Scientist: This site on the tRNA-specific adenosine deaminase of Rickettsia bellii mixes aromatic and aliphatic side chains with charges and exposed backbone. How does a helical minibinder cover the greasy parts while satisfying the polar ones?

The target is: MREALKQAEIAFSKNEVPVGAVIVDRENQKIISKSYNNTEEKNNALYHAEIIAINEACRIISSKNLSDYDIYVTLEPCAMCAAAIAHSRLKRLFYGASDSKHGAVESNLRYFNSKACFHRPEIYSGIFAEDSALLMKGFFKKIRD

The starting binder is: GNENMDMVGDAFKKNPEERQKALEKLGKAMYEEYDSPDVAIIQSLLNKYHQNEKETIEKLEKLLEELKKKQDSEEIKKIIEILEKIIEEMKKLQ

The predicted pose of the binder on its target:
């Protein structure tokens, strides 16, 4: 989770929504990919931290299947990213702050509990949530001012 | 190490509301020290203890069993010791 927070801080410094993600090999704890939210720089609303991290991890291991890997993300995944996590067959989802507006894991849709979802990761929330929430709050205060 | 064990004892001396805050602080301190997925799971479970105490105990017990199957590093042994104390104290309250 610390490296995901560092990625979120990079996004903050680039005036991106401060969300970071890392994908970790479950057995040896090596980081396979790490990313930050990059929608503004890339002019693409799909470039959430989770999507970038998943794409990079699949490229590195030359597989569409991430079932031996965990994802750590600083903010509760939205519906798009939750679906991507399920399709990638990620083993465990660790996330920080809840997102009452756009989160889709324990908030709103609860995507992994839906009939449309055929793969459910183990879900662990609230990890360094205060640190992640402060970073999000600071970002939206910064762009408002 | 021993600082985390002291935090366990102190947390379970408190009233339920203060105990929950102390457990959340303990989980964060453990993850800051050990930086492992197992301790991240402990932090997450401790944060939700007040929502469903029995379910939390069951999940912590399952994690304890999994940790005992792993190769015994000094770090894993310390995590096991702390987790055993947490579960013991939680069961006293049942």
């Amino acid at each position: 989770m610390r490296e995901a927070l560092k990625q979120a801080e990079i996004a903050f410094s680039k005036n991106e929504v401060p969300v970071g993600a890392v994908i970790v090999d479950r057995e040896n704890q090596k980081i396979i990919s790490k990313s930050y939210n990059n929608t503004e720089e890339k002019n693409n609303a799909l470039y959430h931290a989770e999507i970038i991290a998943i794409n990079e991890a699949c490229r590195i291991i030359s597989s569409k299947n991430l079932s031996d890997y965990d994802i750590y993300v600083t903010l509760e995944p939205c519906a798009m990213c939750a679906a991507a996590i399920a399709h990638s067959r990620l083993k465990r989802l660790f996330y920080g702050a809840s997102d009452s507006k756009h989160g889709a894991v324990e908030s709103n849709l609860r995507y992994f509990n839906s009939k449309a979802c055929f793969h459910r990761p183990e879900i662990y929330s609230g990890i360094f949530a205060e640190d992640s929430a402060l970073l999000m709050k600071g970002f939206f205060k910064k762009i408002r001012d | 190490g021993n600082e985390n064990m002291d935090m366990v004892g102190d947390a379970f001396k408190k009233n339920p509301e203060e105990r929950q805050k102390a457990l959340e602080k303990l989980g964060k301190a453990m993850y800051e020290e050990y930086d492992s997925p197992d301790v991240a799971i402990i932090q997450s479970l401790l944060n939700k203890y007040h929502q469903n105490e029995k379910e939390t105990i069951e999940k912590l017990e399952k994690l304890l069993e999994e940790l005992k199957k792993k190769q015994d590093s000094e770090e894993i042994k310390k995590i096991i010791e702390i987790l055993e104390k947490i579960i013991e104290e939680m069961k006293k309250l049942q």

Colleague: We can compare each candidate with the template, meaning the best design so far. All the structures and outcomes are computed predictions, untested by experiment.

Scientist: Binder Glu32 rests against target Phe128 and makes a backbone hydrogen bond to target Arg2, while binder Pro37 touches target Gln29. Is Glu32→Tyr with Pro37→Trp worth pursuing?

Colleague: No, predicted binding is far worse. The binder has no reliable placement, so I can't describe new contacts or blame either substitution alone.

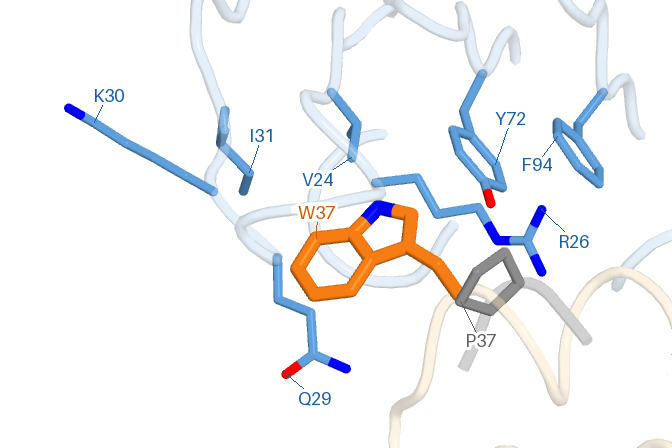
Pro37→Trp is shown with the old side chain gray, the new one orange, and target residues including Gln29, Tyr72 and Phe94 blue. The close-ups each come from a single predicted structure, whose polar contacts are dashed; the discussion ignores those that don't recur across predictions.

Scientist: Gln43, in binder helix 3, lies against target Ile127. How would you categorise Gln43→Tyr?

Colleague: As strongly affinity-enhancing in the prediction, so it becomes the template. Tyrosine keeps that contact, adds packing against target Phe128 and hydrogen-bonds to its backbone. A ring with a polar tip probably suits a loop offering both hydrophobic surface and backbone partners.

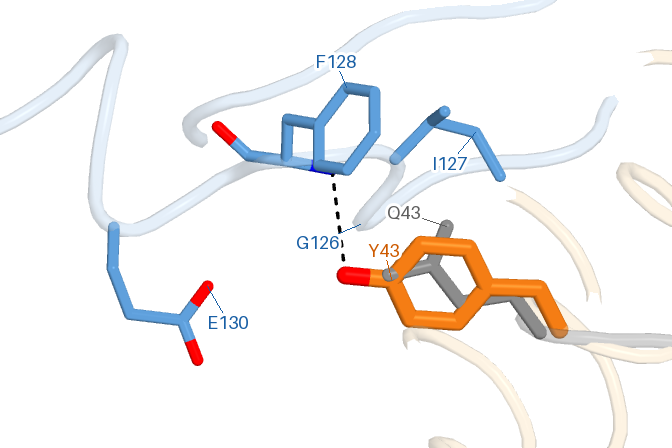
Gln43→Tyr is shown with target Gly126, Ile127, Phe128 and Glu130.

Scientist: Arg19, in binder helix 2, has no lasting target contact. In which direction does Arg19→Leu push binding?

Colleague: Predicted binding stays about level. Leucine doesn't engage the target either, and the template keeps arginine.

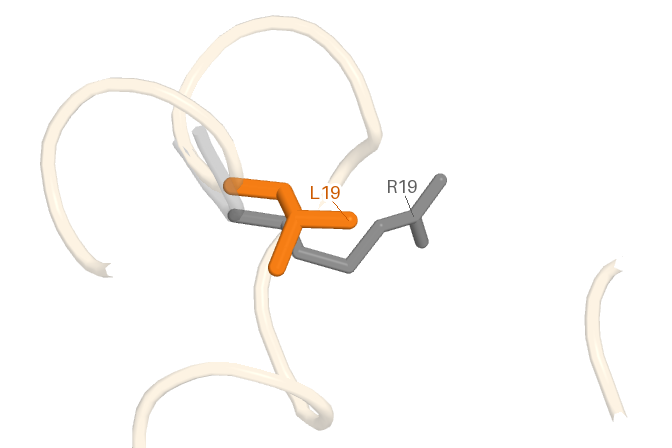
Arg19→Leu is shown with no target residue near enough to draw.

Scientist: Glu24, on the same helix, also lacks a steady partner on the target. Is Glu24→Ile predicted to bind more strongly?

Colleague: Yes, slightly, and it is carried forward. Isoleucine finds no partner, and binder Lys48 loses its hydrogen bond to target Ser125, so the contacts don't explain the gain.

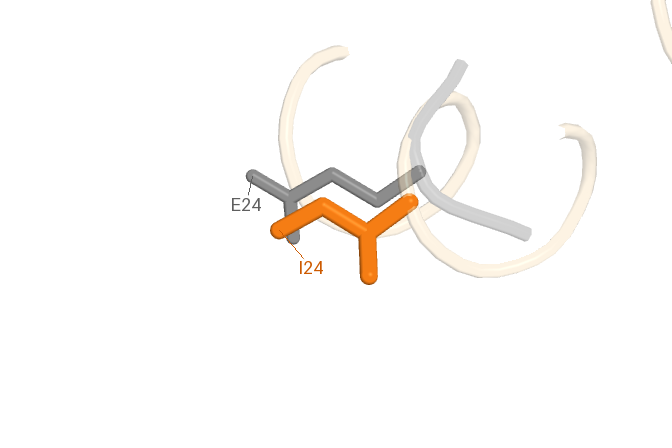
Glu24→Ile is shown without any nearby target residue.

Scientist: Back to Pro37, in binder helix 3, touching target Gln29. Is Pro37→Ala worth pursuing?

Colleague: Not for binding, which is predicted to be about the same, so proline stays. Alanine only grazes target Gln29, Tyr72, Arg92 and Phe94, suggesting that the proline ring isn't essential.

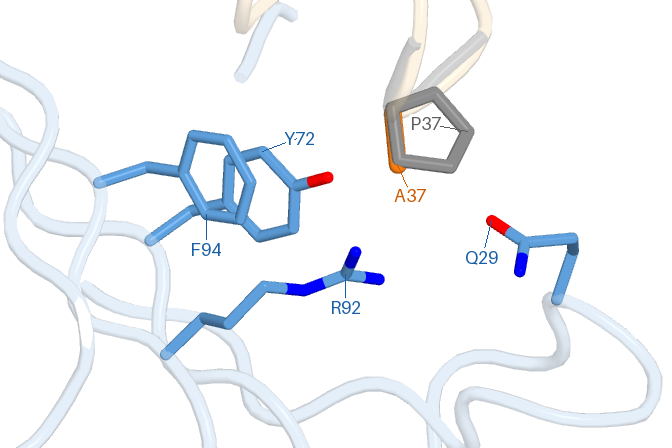
Pro37→Ala is shown with target Gln29, Tyr72, Arg92 and Phe94.

Scientist: Binder Ile41, also in helix 3, sits against Phe94 and Tyr124 on the target's strands. How does Ile41→Arg classify?

Colleague: Probably affinity-reducing in the prediction, and it isn't kept. Arginine touches both rings and hydrogen-bonds to target Tyr124, but comes close to target Arg92, while binder Tyr43 loses its packing against target Phe128. Repulsion between the positive charges may outweigh the new bond.

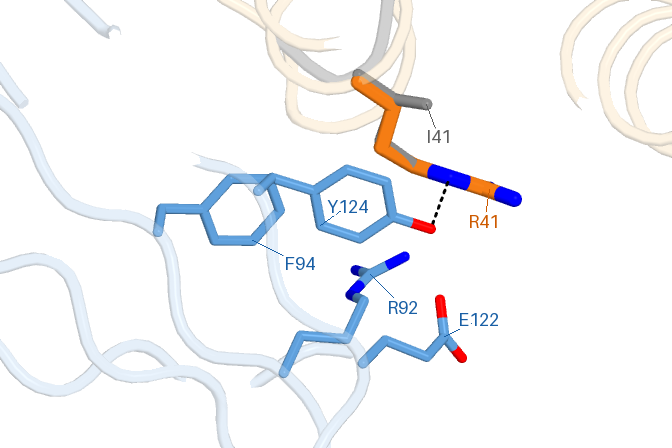
Ile41→Arg is shown with target Arg92, Phe94, Glu122 and Tyr124.

Scientist: Binder Met30 in helix 2 and Glu88 in helix 5 make no sustained target contact. Which way does Met30→Phe with Glu88→Lys push binding?

Colleague: Neither way appreciably, as modelled. The new side chains don't engage the target, and the template is unchanged.

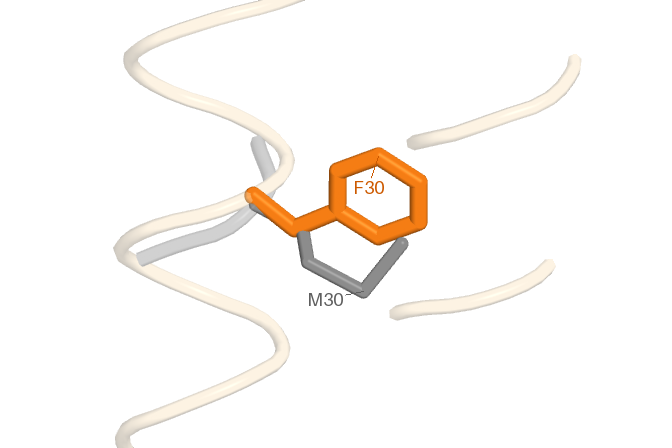
Met30→Phe is shown with no target residue in drawing range.

Scientist: Binder Tyr43 covers target Ile127 and Phe128, while binder Ser44 touches target Tyr124 and hydrogen-bonds to the backbone of target Ser125. Is Tyr43→Val with Ser44→Tyr predicted to bind more strongly?

Colleague: No, far more weakly, so both are dropped. Valine reaches only target Ile127, and the new tyrosine lies against target Tyr124 and Ser125. Binder Asp35 gains packing against target Arg2, but binder Lys48 loses its salt bridge to target Glu106. Both substituted positions lose their hydrogen bonds to target backbone, a plausible cause, though their effects can't be separated.

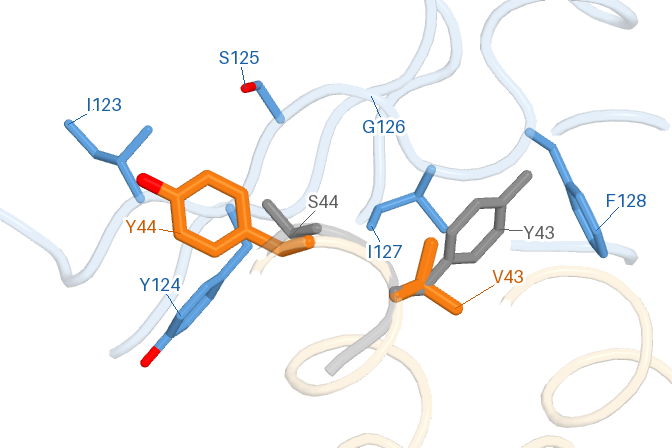
Tyr43→Val and Ser44→Tyr are shown with target residues Ile123 through Phe128.

Scientist: Glu53, in binder helix 4, has no regular target contact. Is Glu53→Asp worth pursuing?

Colleague: Not for affinity, which is computed to be similar. The shorter acid finds no target partner either, and glutamate stays.

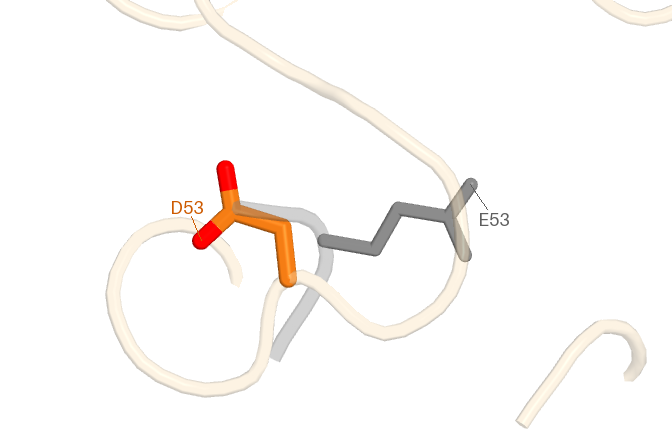
Glu53→Asp is shown without any nearby target residue.

Scientist: How would you categorise Pro37→Asp, placing a charge where the binder touches target Gln29?

Colleague: Affinity-neutral by prediction, so it isn't adopted. Aspartate hydrogen-bonds to target Gln29 and forms a salt bridge with target Arg92, but also approaches target Asp70. That repulsion, plus the cost of shedding water, may cancel the gains.

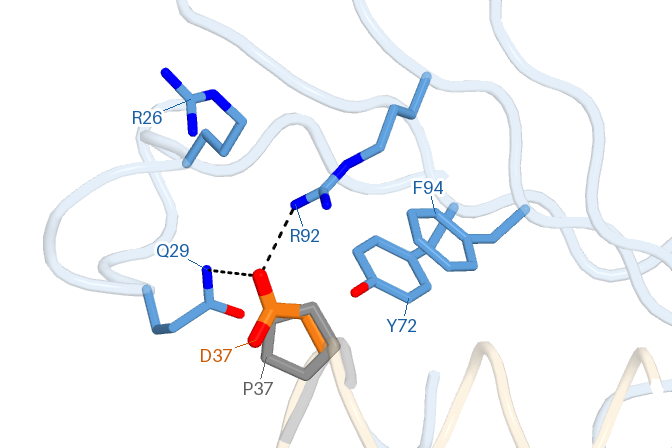
Pro37→Asp is shown with target residues including Gln29 and Arg92.

Scientist: And at that same contact with target Gln29, where does Pro37→Met push binding?

Colleague: Downward in the prediction, so proline remains. Methionine leaves target Gln29 for target Arg92 and Phe94. Since alanine and aspartate are tolerated, its length may be the difficulty.

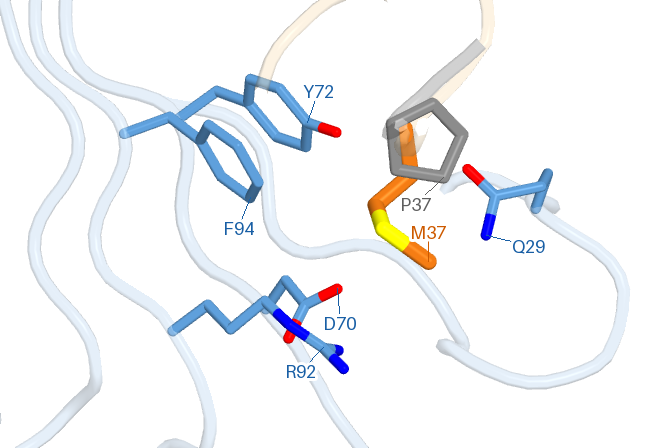
Pro37→Met is shown with target Gln29, Asp70, Tyr72, Arg92 and Phe94.

Scientist: Asn4, in binder helix 1, has no persistent target contact. Is Asn4→Leu predicted to bind more strongly?

Colleague: No, it appears comparable and isn't kept. Leucine makes no steady contact, although binder Lys48 regains its hydrogen bond to target Ser125.

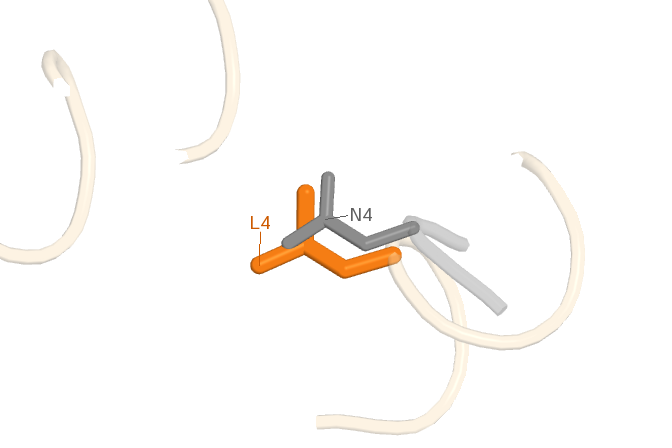
Asn4→Leu is shown with no target residue close enough to draw.

Scientist: In binder helix 2, Lys28 leans on target Phe128 and forms a salt bridge with target Asp131, while Met30 has no steady target partner. Is Lys28→Arg with Met30→Phe worth pursuing?

Colleague: Yes, predicted binding is slightly better, and both enter the template. Arginine preserves lysine's contacts despite nearing target Arg2, phenylalanine stays unengaged, and binder Lys48 again hydrogen-bonds to target Ser125. Arginine's flat, charged end may suit a ring beside an acid, but no candidate isolates either substitution.

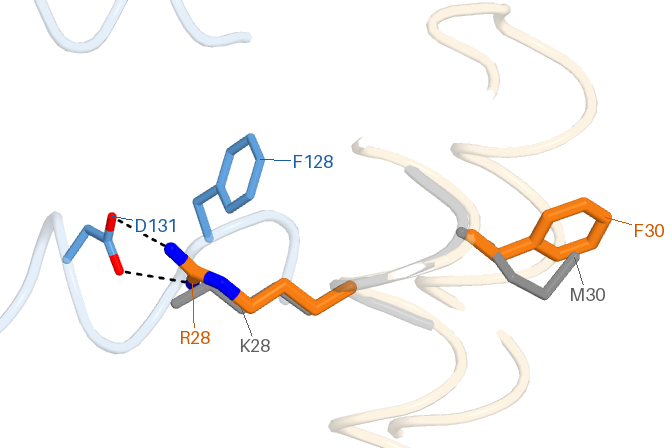
Lys28→Arg and Met30→Phe are shown with target Phe128 and Asp131.

Scientist: Binder Ala40 touches target Phe94, and binder Ile41 touches that ring and target Tyr124. How does Ala40→Leu with Ile41→Met classify?

Colleague: Strongly affinity-reducing as modelled, so neither is kept. Leucine reaches target Tyr72, Phe94 and Ile127, while methionine retains only target Tyr124. Binder Asn47 gains packing and a backbone hydrogen bond at target Gly126, but binder Tyr31 loses its hold on target Met1 and Ile127. The pair may shift how the binder sits, sacrificing contacts on the neighbouring helix.

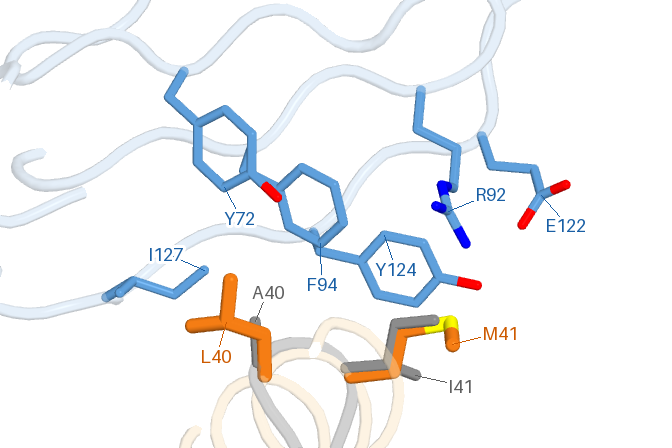
Ala40→Leu and Ile41→Met are shown with target residues including Tyr72, Phe94, Tyr124 and Ile127.

Scientist: Ile41→Tyr replaces the binder's isoleucine against target Phe94 and Tyr124. Which way does binding move?

Colleague: Sharply downward in the prediction, so isoleucine stays. No dependable bound arrangement emerges. Given the arginine and methionine candidates, I infer that this spot prefers a compact, branched hydrophobic side chain.

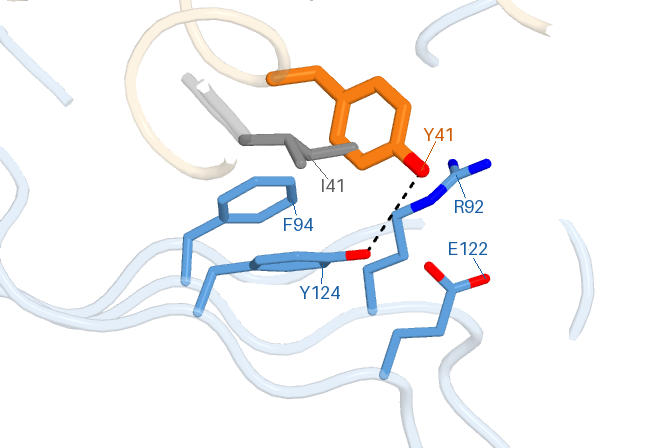
Ile41→Tyr is shown with target Arg92, Phe94, Glu122 and Tyr124.

Scientist: Which design is best overall?

Colleague: The one carrying Glu24→Ile, Lys28→Arg, Met30→Phe and Gln43→Tyr. It is predicted to bind far better than the start, with moderate confidence in its interface.

Its sequence is: GNENMDMVGDAFKKNPEERQKALIKLGRAFYEEYDSPDVAIIYSLLNKYHQNEKETIEKLEKLLEELKKKQDSEEIKKIIEILEKIIEEMKKLQ

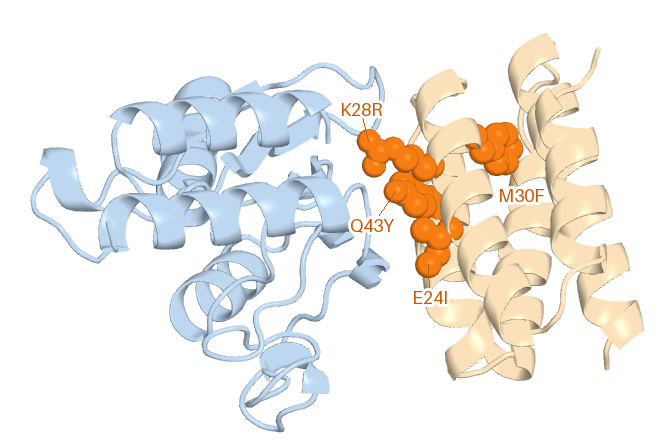
The final complex is shown with the target pale blue, the binder pale orange and side chains differing from the start as orange spheres.

Scientist: So what does this target want from a binder?

Colleague: The predictions favor binder tyrosines at 31 and 43, covering target Ile127 and Phe128 while hydrogen-bonding to target backbone, with Tyr43 giving the clearest gain. They favor keeping the binder's small Ala40 and branched Ile41 against target Phe94, and its small, polar Ser44 beside target Tyr124 and Ser125. Around these, binder Arg28, Glu32 and Lys48 pair with the opposite charges of target Asp131, Arg2 and Glu106, respectively.

On the binder, they argue against long side chains at 37, tyrosine and probably arginine at 41, and the paired replacements tried at 40 and 41 or 43 and 44. Substitutions away from the interface change predicted binding slightly at most.